# Substitutions in a nanobody designed against a HicB-like antitoxin domain

The starting design is a 118-residue nanobody modelled against a HicB-like antitoxin domain-containing protein from unclassified Desulfobacteraceae, with its three binding loops (CDRs) and part of its framework meeting the target.

Target sequence: MLQNYPVNIIPDENSTVIACFPDVPEAMTVGTDEANALEWAQDALVVALSSYMDDRRDIPEPSFPEPGQKTVPLPSSFAVKLKIYQTKHHQIIKEAA

Starting nanobody: QVQLVEYGGGSVQAGGYLRLSCVASGSISSFLLNGWYRQAPGKERELVASINRGLYILYADSVKGRFTISRDNAKNTVYLQMNSLKPEDTAVYYCAAITGRRKLKKYWGQGTQVTVSS

The two are predicted to dock like this:
């Protein structure tokens, strides 16, 4: 199952655009236009979520998209890696309790 | 209220270097995005580099490989190291920061002039 994170596209000054992830605020990015911002936002999202795994944290789950939001899919191979991590991470927490 | 002040601008010959600093009045660890923009005479302000809280860094194609953005949370400062400067890098350089969660606030510095002569 692909994970799609909702993203808000917000006008910045002049023609620049901000991509803001409600679920992963660390992945906020800026681009020269919407297409550019969405492209860089996917990379920024992967980097941010990778840091969650490095720090042994729970992965922020994507909210259901609201009207007016766009979505950013994770690359397929990364989504698989993330799911495996999250499954093992939740199992470790259950066994420690 | 956040205030940003740029330092380090000046005049330099082509091929030279400058290091810009953006000092914040509050803790920069709360900033979601820091950016450097520039505005050349007769042109619109353009993004030069950005660094987000997750440490994803982005550069404009025109400066990639020559400029480096970084943050120092202990000094509340964001830097732009500018190497191999060209006359086309001449502009007023502005730092910017975005804070907040539901209501985002963007703050700008007053700008610092960078002049690169051939």
């Amino acid at each position: 199952m692909l994970q799609n994170y909702p993203v808000n596209i917000i006008p910045d000054e002049n023609s620049t655009v901000i991509a803001c992830f409600p679920d992963v605020p660390e992945a906020m990015t800026v681009g020269t236009d919407e297409a550019n911002a969405l492209e860089w936002a996917q990379d920024a999202l992967v980097v941010a979520l990778s840091s969650y795994m490095d720090d042994r944290r729970d992965i922020p789950e994507p909210s259901f998209p609201e009207p007016g939001q766009k979505t950013v899919p994770l690359p397929s191979s990364f989504a698989v890696k993330l799911k495996i991590y999250q499954t093992k991470h939740h199992q470790i927490i259950k066994e420690a309790a | 209220q956040v205030q940003l002040v740029e330092y380090g601008g000046g005049s330099v010959q082509a091929g030279g270097y400058l290091r810009l600093s953006c000092v914040a009045s509050g803790s920069i660890s709360s900033f979601l995005l820091n950016g450097w923009y520039r505005q050349a005479p007769g042109k619109e302000r353009e993004l030069v580099a950005s660094i987000n809280r997750g440490l994803y860094i982005l550069y404009a194609d025109s400066v990639k490989g020559r400029f480096t953005i970084s943050r120092d949370n202990a000094k509340n400062t964001v830097y732009l190291q500018m190497n191999s400067l060209k006359p086309e890098d001449t502009a007023v350089y502005y730092c910017a920061a975005i804070t907040g969660r539901r209501k985002l606030k963007k703050y700008w510095g007053q700008g610092t002039q960078v002049t690169v002569s051939s």

Numbering is sequential along each chain. The nanobody's CDR1 and CDR3 gather around target Pro25, Met28 and Ile18. CDR2 hydrogen-bonds to the backbone of target Glu26 and Met28 and reaches a helix bearing Trp40, Asp43 and Ala44. Framework residues and Lys106 of CDR3 meet target Asp12 to Asn14.

All structures and binding changes here come from a prediction model's assessment of each interface, not from measurement. Each step modifies the running best and is compared with it.

## Step 1: L32I

Leu32 in CDR1, which rests against target Pro25 and Met28, becomes isoleucine. Predicted binding is greatly reduced, and the variant has no reliable pose. Isoleucine branches closer to the backbone, so the site may depend on shape as well as hydrophobicity.

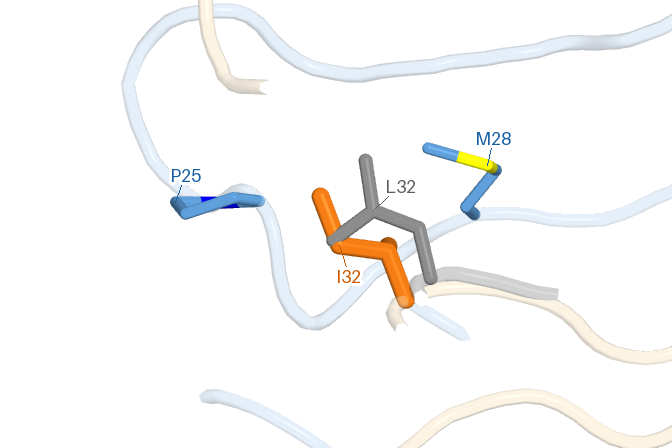
L32I beside target Pro25 and Met28, with the old side chain in gray, the new one in orange and target residues in blue. Dashes in these pictures mark polar contacts in a single prediction; the text follows the consensus of the predictions, so the two can differ.

## Step 2: R53G

Glycine replaces CDR2 Arg53, which lies against target Glu26. The variant comes out behind in the prediction, and its placement is uncertain. Removing the whole side chain may leave the loop too flexible.

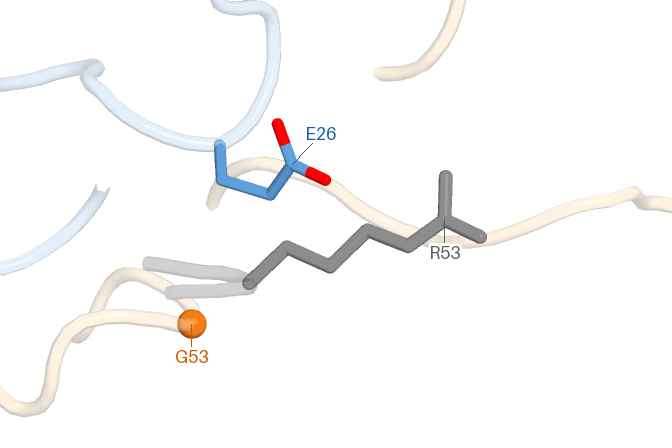
R53G with target Glu26.

## Step 3: S50D

Ser50 in CDR2, only grazing target Val30, becomes aspartate. The predicted loss is large, with no dependable model of the complex. A carboxylate beside valine would plausibly shed water without finding a polar partner.

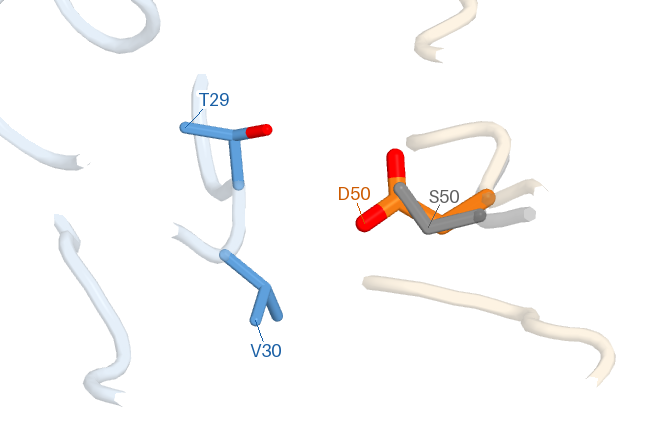
S50D near target Thr29 and Val30.

## Step 4: R53A

The nanobody's Arg53, in contact with target Glu26, is now shortened to alanine. Predicted binding is improved, and R53A is carried forward. Ala53 still touches Glu26, although nanobody Tyr56 loses contact with target Thr29. The positive charge appears unnecessary, and a methyl group may give the loop the restraint that glycine lacks.

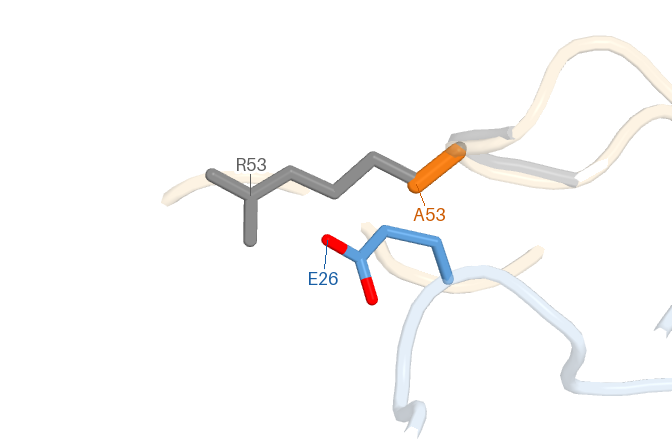
R53A with target Glu26.

## Step 5: L58N

Asparagine replaces CDR2 Leu58, which in the running best touches target Val30 and Trp40. The substitution is expected to enhance affinity and is kept. Asn58 gives up Val30 but stays against Trp40. An amide may suit a partly exposed site beside the indole ring, though the contacts alone do not explain the gain.

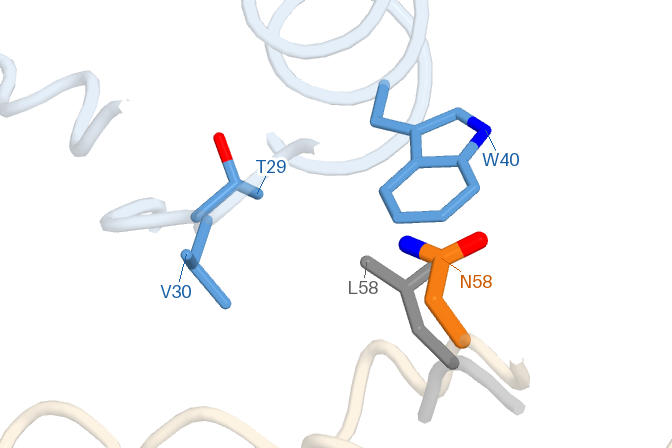
L58N among target Thr29, Val30 and Trp40.

## Step 6: Y56G

Tyr56 in CDR2 becomes glycine. In the running best it spans target Thr29, Trp40, Asp43, Ala44 and Val47 and hydrogen-bonds to Asp43. The variant is far less likely to bind, by the model. Gly56 merely brushes Val47, while nanobody Asn52 gains contact with target Ala27 and Asn58 bonds to the Val30 backbone. In this particular design, those additions apparently cannot replace the ring's hold on the helix.

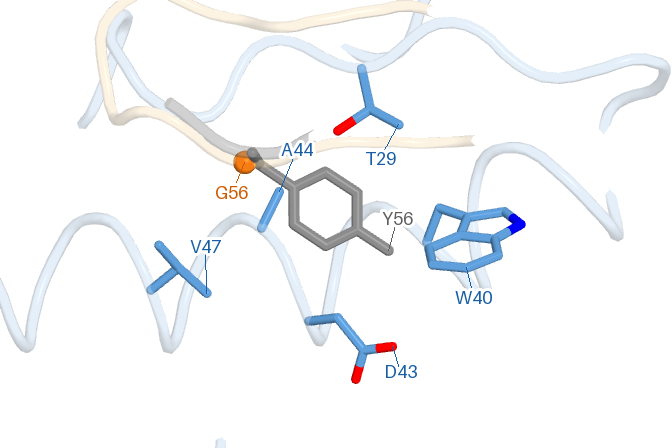
Y56G with target Thr29, Trp40, Asp43, Ala44 and Val47.

## Step 7: L33I, G54L and L104T

Three nanobody positions change together. Leu33 (CDR1) touches target Met28 and Val30, Gly54 (CDR2) makes a backbone-to-backbone hydrogen bond with Glu26, and Leu104 (CDR3) touches Met28. Predicted binding is sharply reduced. Ile33 adds target Thr29, Leu54 meets Glu26 and Ala48 without the backbone bond, and Thr104 hardly reaches Met28. Nanobody Ala53 and Arg45 also lose their holds on target Glu26 and Asn14. The missing bonds and thinner hydrophobic cover could both matter, but no single substitution can be blamed.

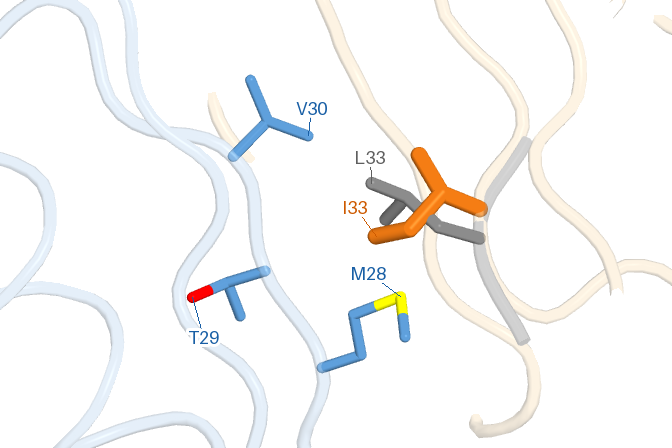
L33I with target Met28, Thr29 and Val30.

## Step 8: K106T

Threonine replaces CDR3 Lys106, which forms a salt bridge with target Asp12. Predicted binding is essentially unchanged, and the lysine stays. Thr106 makes no lasting contact. In the framework, Tyr37 loses its bond to target Asp12, and Glu44 and Arg45 release Asn14 as Trp108 meets it. This polar patch seems to contribute little overall, perhaps because water competes for the same groups.

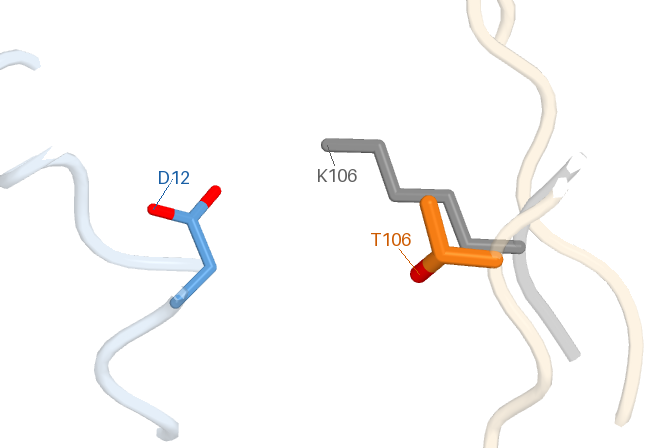
K106T with target Asp12.

## Step 9: I98F

Ile98 in CDR3, lying against target Ile18 and Met28, becomes phenylalanine. The result is a predicted gain, and the variant becomes the running best. Phe98 touches only Ile18, which nanobody Leu104 now also reaches, while Tyr37 loses its hydrogen bond to target Asp12. Better hydrophobic cover of the Ile18 strand probably outweighs that bond.

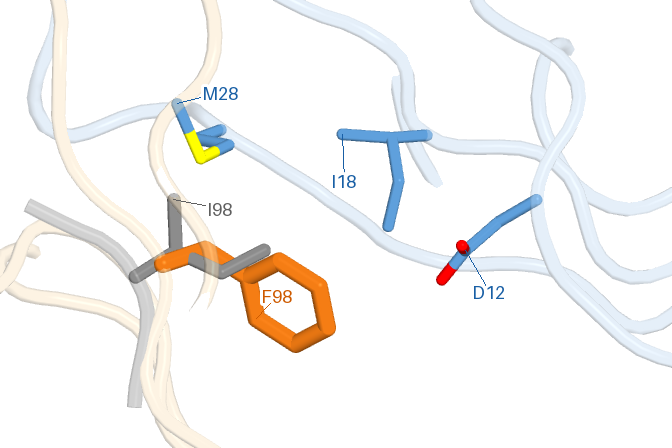
I98F with target Asp12, Ile18 and Met28.

## Step 10: K106R

The nanobody's Lys106, paired with target Asp12, is exchanged for arginine. The two come out about level in the prediction, so the substitution is not kept. Arg106 forms the same salt bridge, consistent with a tolerant position.

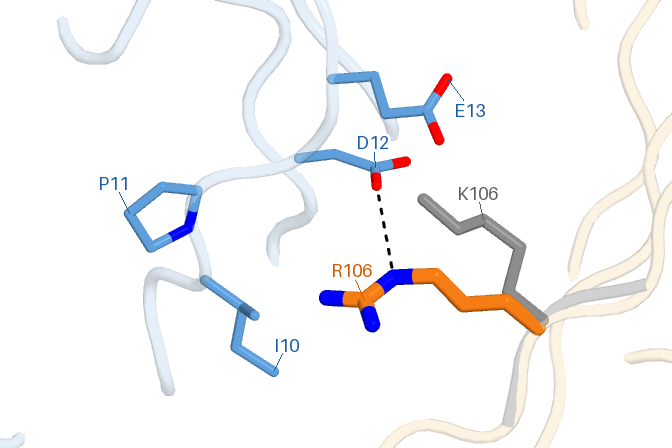
K106R beside target Ile10, Pro11, Asp12 and Glu13.

## Step 11: L33Y, A53H and N58T

These substitutions alter nanobody Leu33, now touching target Met28, Thr29 and Val30, along with Ala53 against Glu26 and Asn58 against Trp40. Together they are expected to reduce affinity. Tyr33 loses Thr29, while His53 and Thr58 keep their partners. In CDR3, Phe98 gains target Met28 but Leu104 leaves Ile10 and Ile18. The bulkier tyrosine may disturb this hydrophobic cluster, though its effect is not isolated.

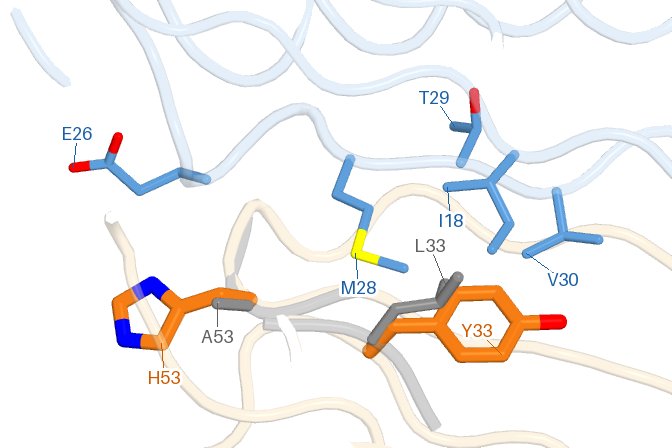
L33Y and A53H with target Ile18, Glu26, Met28, Thr29 and Val30.

## Step 12: Y56A

Alanine replaces nanobody Tyr56, which covers target Thr29, Trp40, Asp43, Ala44 and Val47 and bonds to Asp43. Predicted binding is about the same, and the tyrosine remains. Ala56 touches only Ala44. The contacts do not explain why so much can be removed; either the methyl group suffices or the design, now carrying Phe98, relies less on this position.

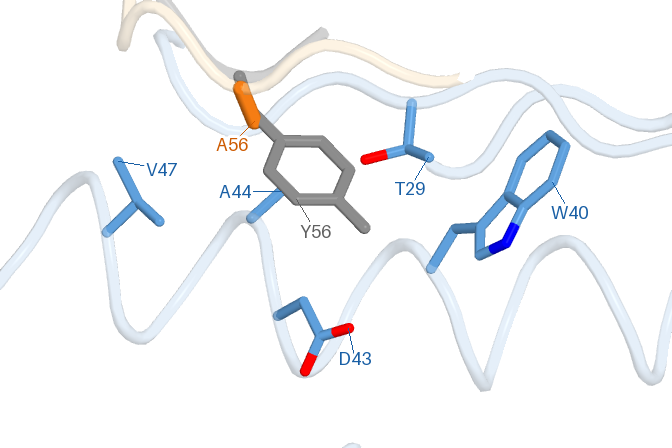
Y56A with target Thr29, Trp40, Asp43, Ala44 and Val47.

## Step 13: F31I, R101I and K103E

Phe31 in CDR1 and Arg101 and Lys103 in CDR3 change together. Only Arg101 consistently touches the target, at Pro25. The variant comes out ahead in the prediction, and all three substitutions are carried forward. Ile101 meets both Pro22 and Pro25, while Ile31 and Glu103 have no persistent partners. A nonpolar side chain plausibly suits the two proline rings, but the other substitutions may contribute indirectly.

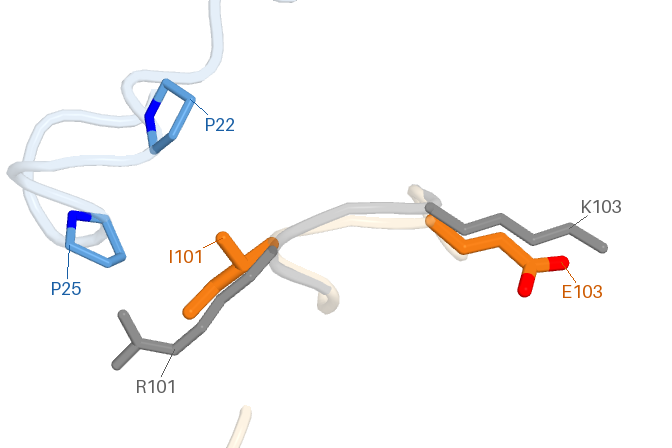
R101I and K103E with target Pro22 and Pro25.

## Step 14: G54R, N58M and L104G

Before substitution, nanobody Gly54 bonds to the target Glu26 backbone, Asn58 touches and now hydrogen-bonds to Trp40, and Leu104 covers Ile10, Ile18 and Met28. The combination gives a predicted loss. Arg54 reaches target Glu26, Ala48 and Ser51 and forms a salt bridge with Asp55, but the backbone bond is gone. Met58 touches Trp40 without bonding, Gly104 falls out of contact, and Ile101 leaves target Pro25. These losses seem to outweigh the salt bridge and new contacts between nanobody Tyr37 and target Asp12 and Glu13, although their shares are unknown.

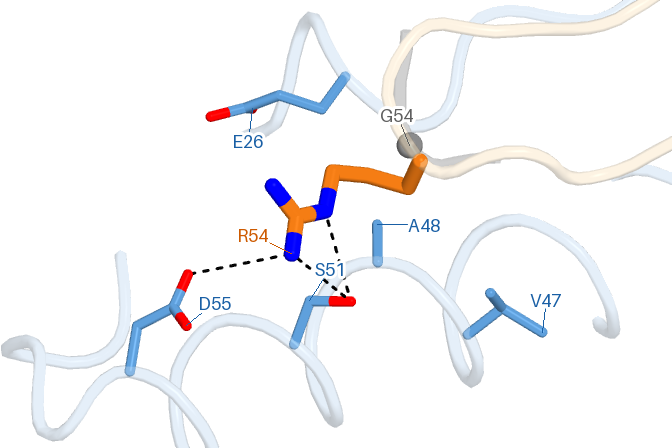
G54R with target Glu26, Val47, Ala48, Ser51 and Asp55.

## Step 15: L33N, G54R and Y56T

The substituted nanobody residues are Leu33 over target Met28 to Val30, Gly54 bonded to the Glu26 backbone, and Tyr56 across Thr29 and the helix. By the model, the variant is much less likely to bind. Asn33 retains only Met28, bonding to its backbone. Arg54 bonds to target Ser51 but again lacks the Glu26 backbone bond, and Thr56 touches only Ala44. The lost bond and a polar residue in the hydrophobic cluster are both plausible causes, and this step cannot separate them.

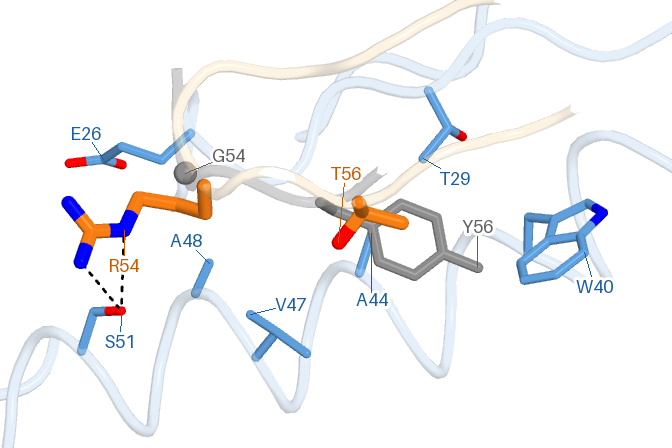
Y56T and G54R with target Glu26, Thr29, Trp40, Ala44, Val47, Ala48 and Ser51.

## Step 16: G100L

Gly100 in CDR3, at the margin of target Met28, becomes leucine. Predicted binding shows no clear change, so the glycine stays. Leu100 meets Cys20 and Met28, but nanobody Ile101 loses target Pro25 and Lys106 sits less closely against Asp12. The added contact may simply offset what is displaced.

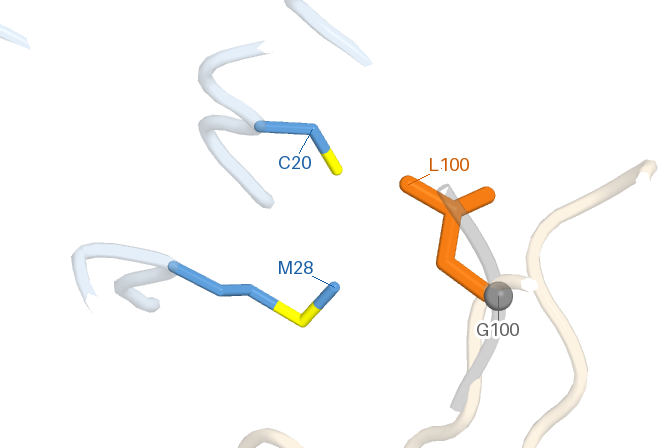
G100L with target Cys20 and Met28.

## Step 17: Y56G

Glycine again replaces nanobody Tyr56, which still spans target Thr29, Trp40, Asp43, Ala44 and Val47 and bonds to Asp43. This time predicted binding is roughly unchanged, and the running best stands. Gly56 only skims Val47, while nanobody Asn52 gains target Ala27 and loses its Glu26 backbone bond. The substitutions kept since step 6, mostly in CDR3, may have made the helix contact dispensable.

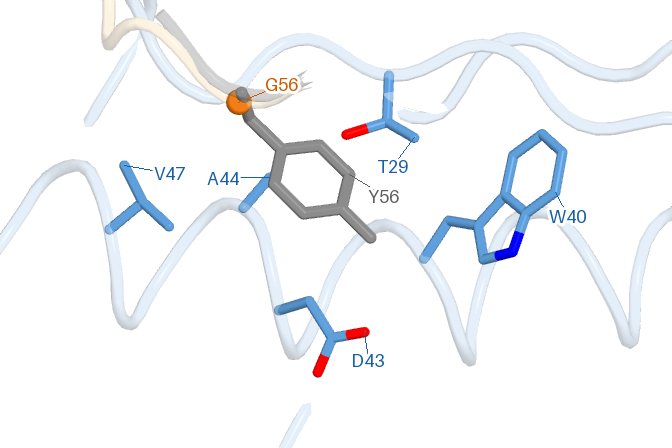
Y56G with target Thr29, Trp40, Asp43, Ala44 and Val47.

## The resulting design

The overall best is the step 13 variant, carrying F31I, R53A, L58N, I98F, R101I and K103E. Its predicted binding is greatly improved over the start, and its interface is modelled with confidence.

Final nanobody: QVQLVEYGGGSVQAGGYLRLSCVASGSISSILLNGWYRQAPGKERELVASINAGLYINYADSVKGRFTISRDNAKNTVYLQMNSLKPEDTAVYYCAAFTGIRELKKYWGQGTQVTVSS

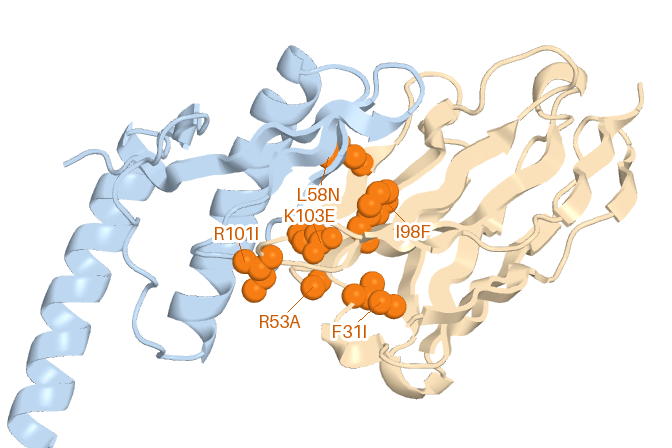
The final complex, with the target in pale blue, the nanobody in pale orange and side chains that differ from the start as orange spheres.

## What the target wants from a binder

The predictions favor well-fitted nonpolar cover of target Ile10, Ile18, Pro22, Pro25, Met28 and Val30. On the nanobody, this means leucine at position 32 and phenylalanine at 98. Leu33, Ile101 and Leu104 also appear to suit the surface, though these positions were only changed in combinations.

Along target Glu26 to Met28, the favored CDR2 makes backbone hydrogen bonds through Asn52 and Gly54, with a small alanine between them. Asparagine is preferred to leucine at nanobody position 58, beside target Trp40. Tyr56 covers the helix but becomes dispensable in later designs, and the salt bridge from Lys106 to target Asp12 appears optional.

The predictions argue against isoleucine at nanobody position 32, aspartate at 50 and glycine at 53. Every combination that put a large side chain at 54 also came out behind in predicted binding, even when it gained new polar contacts.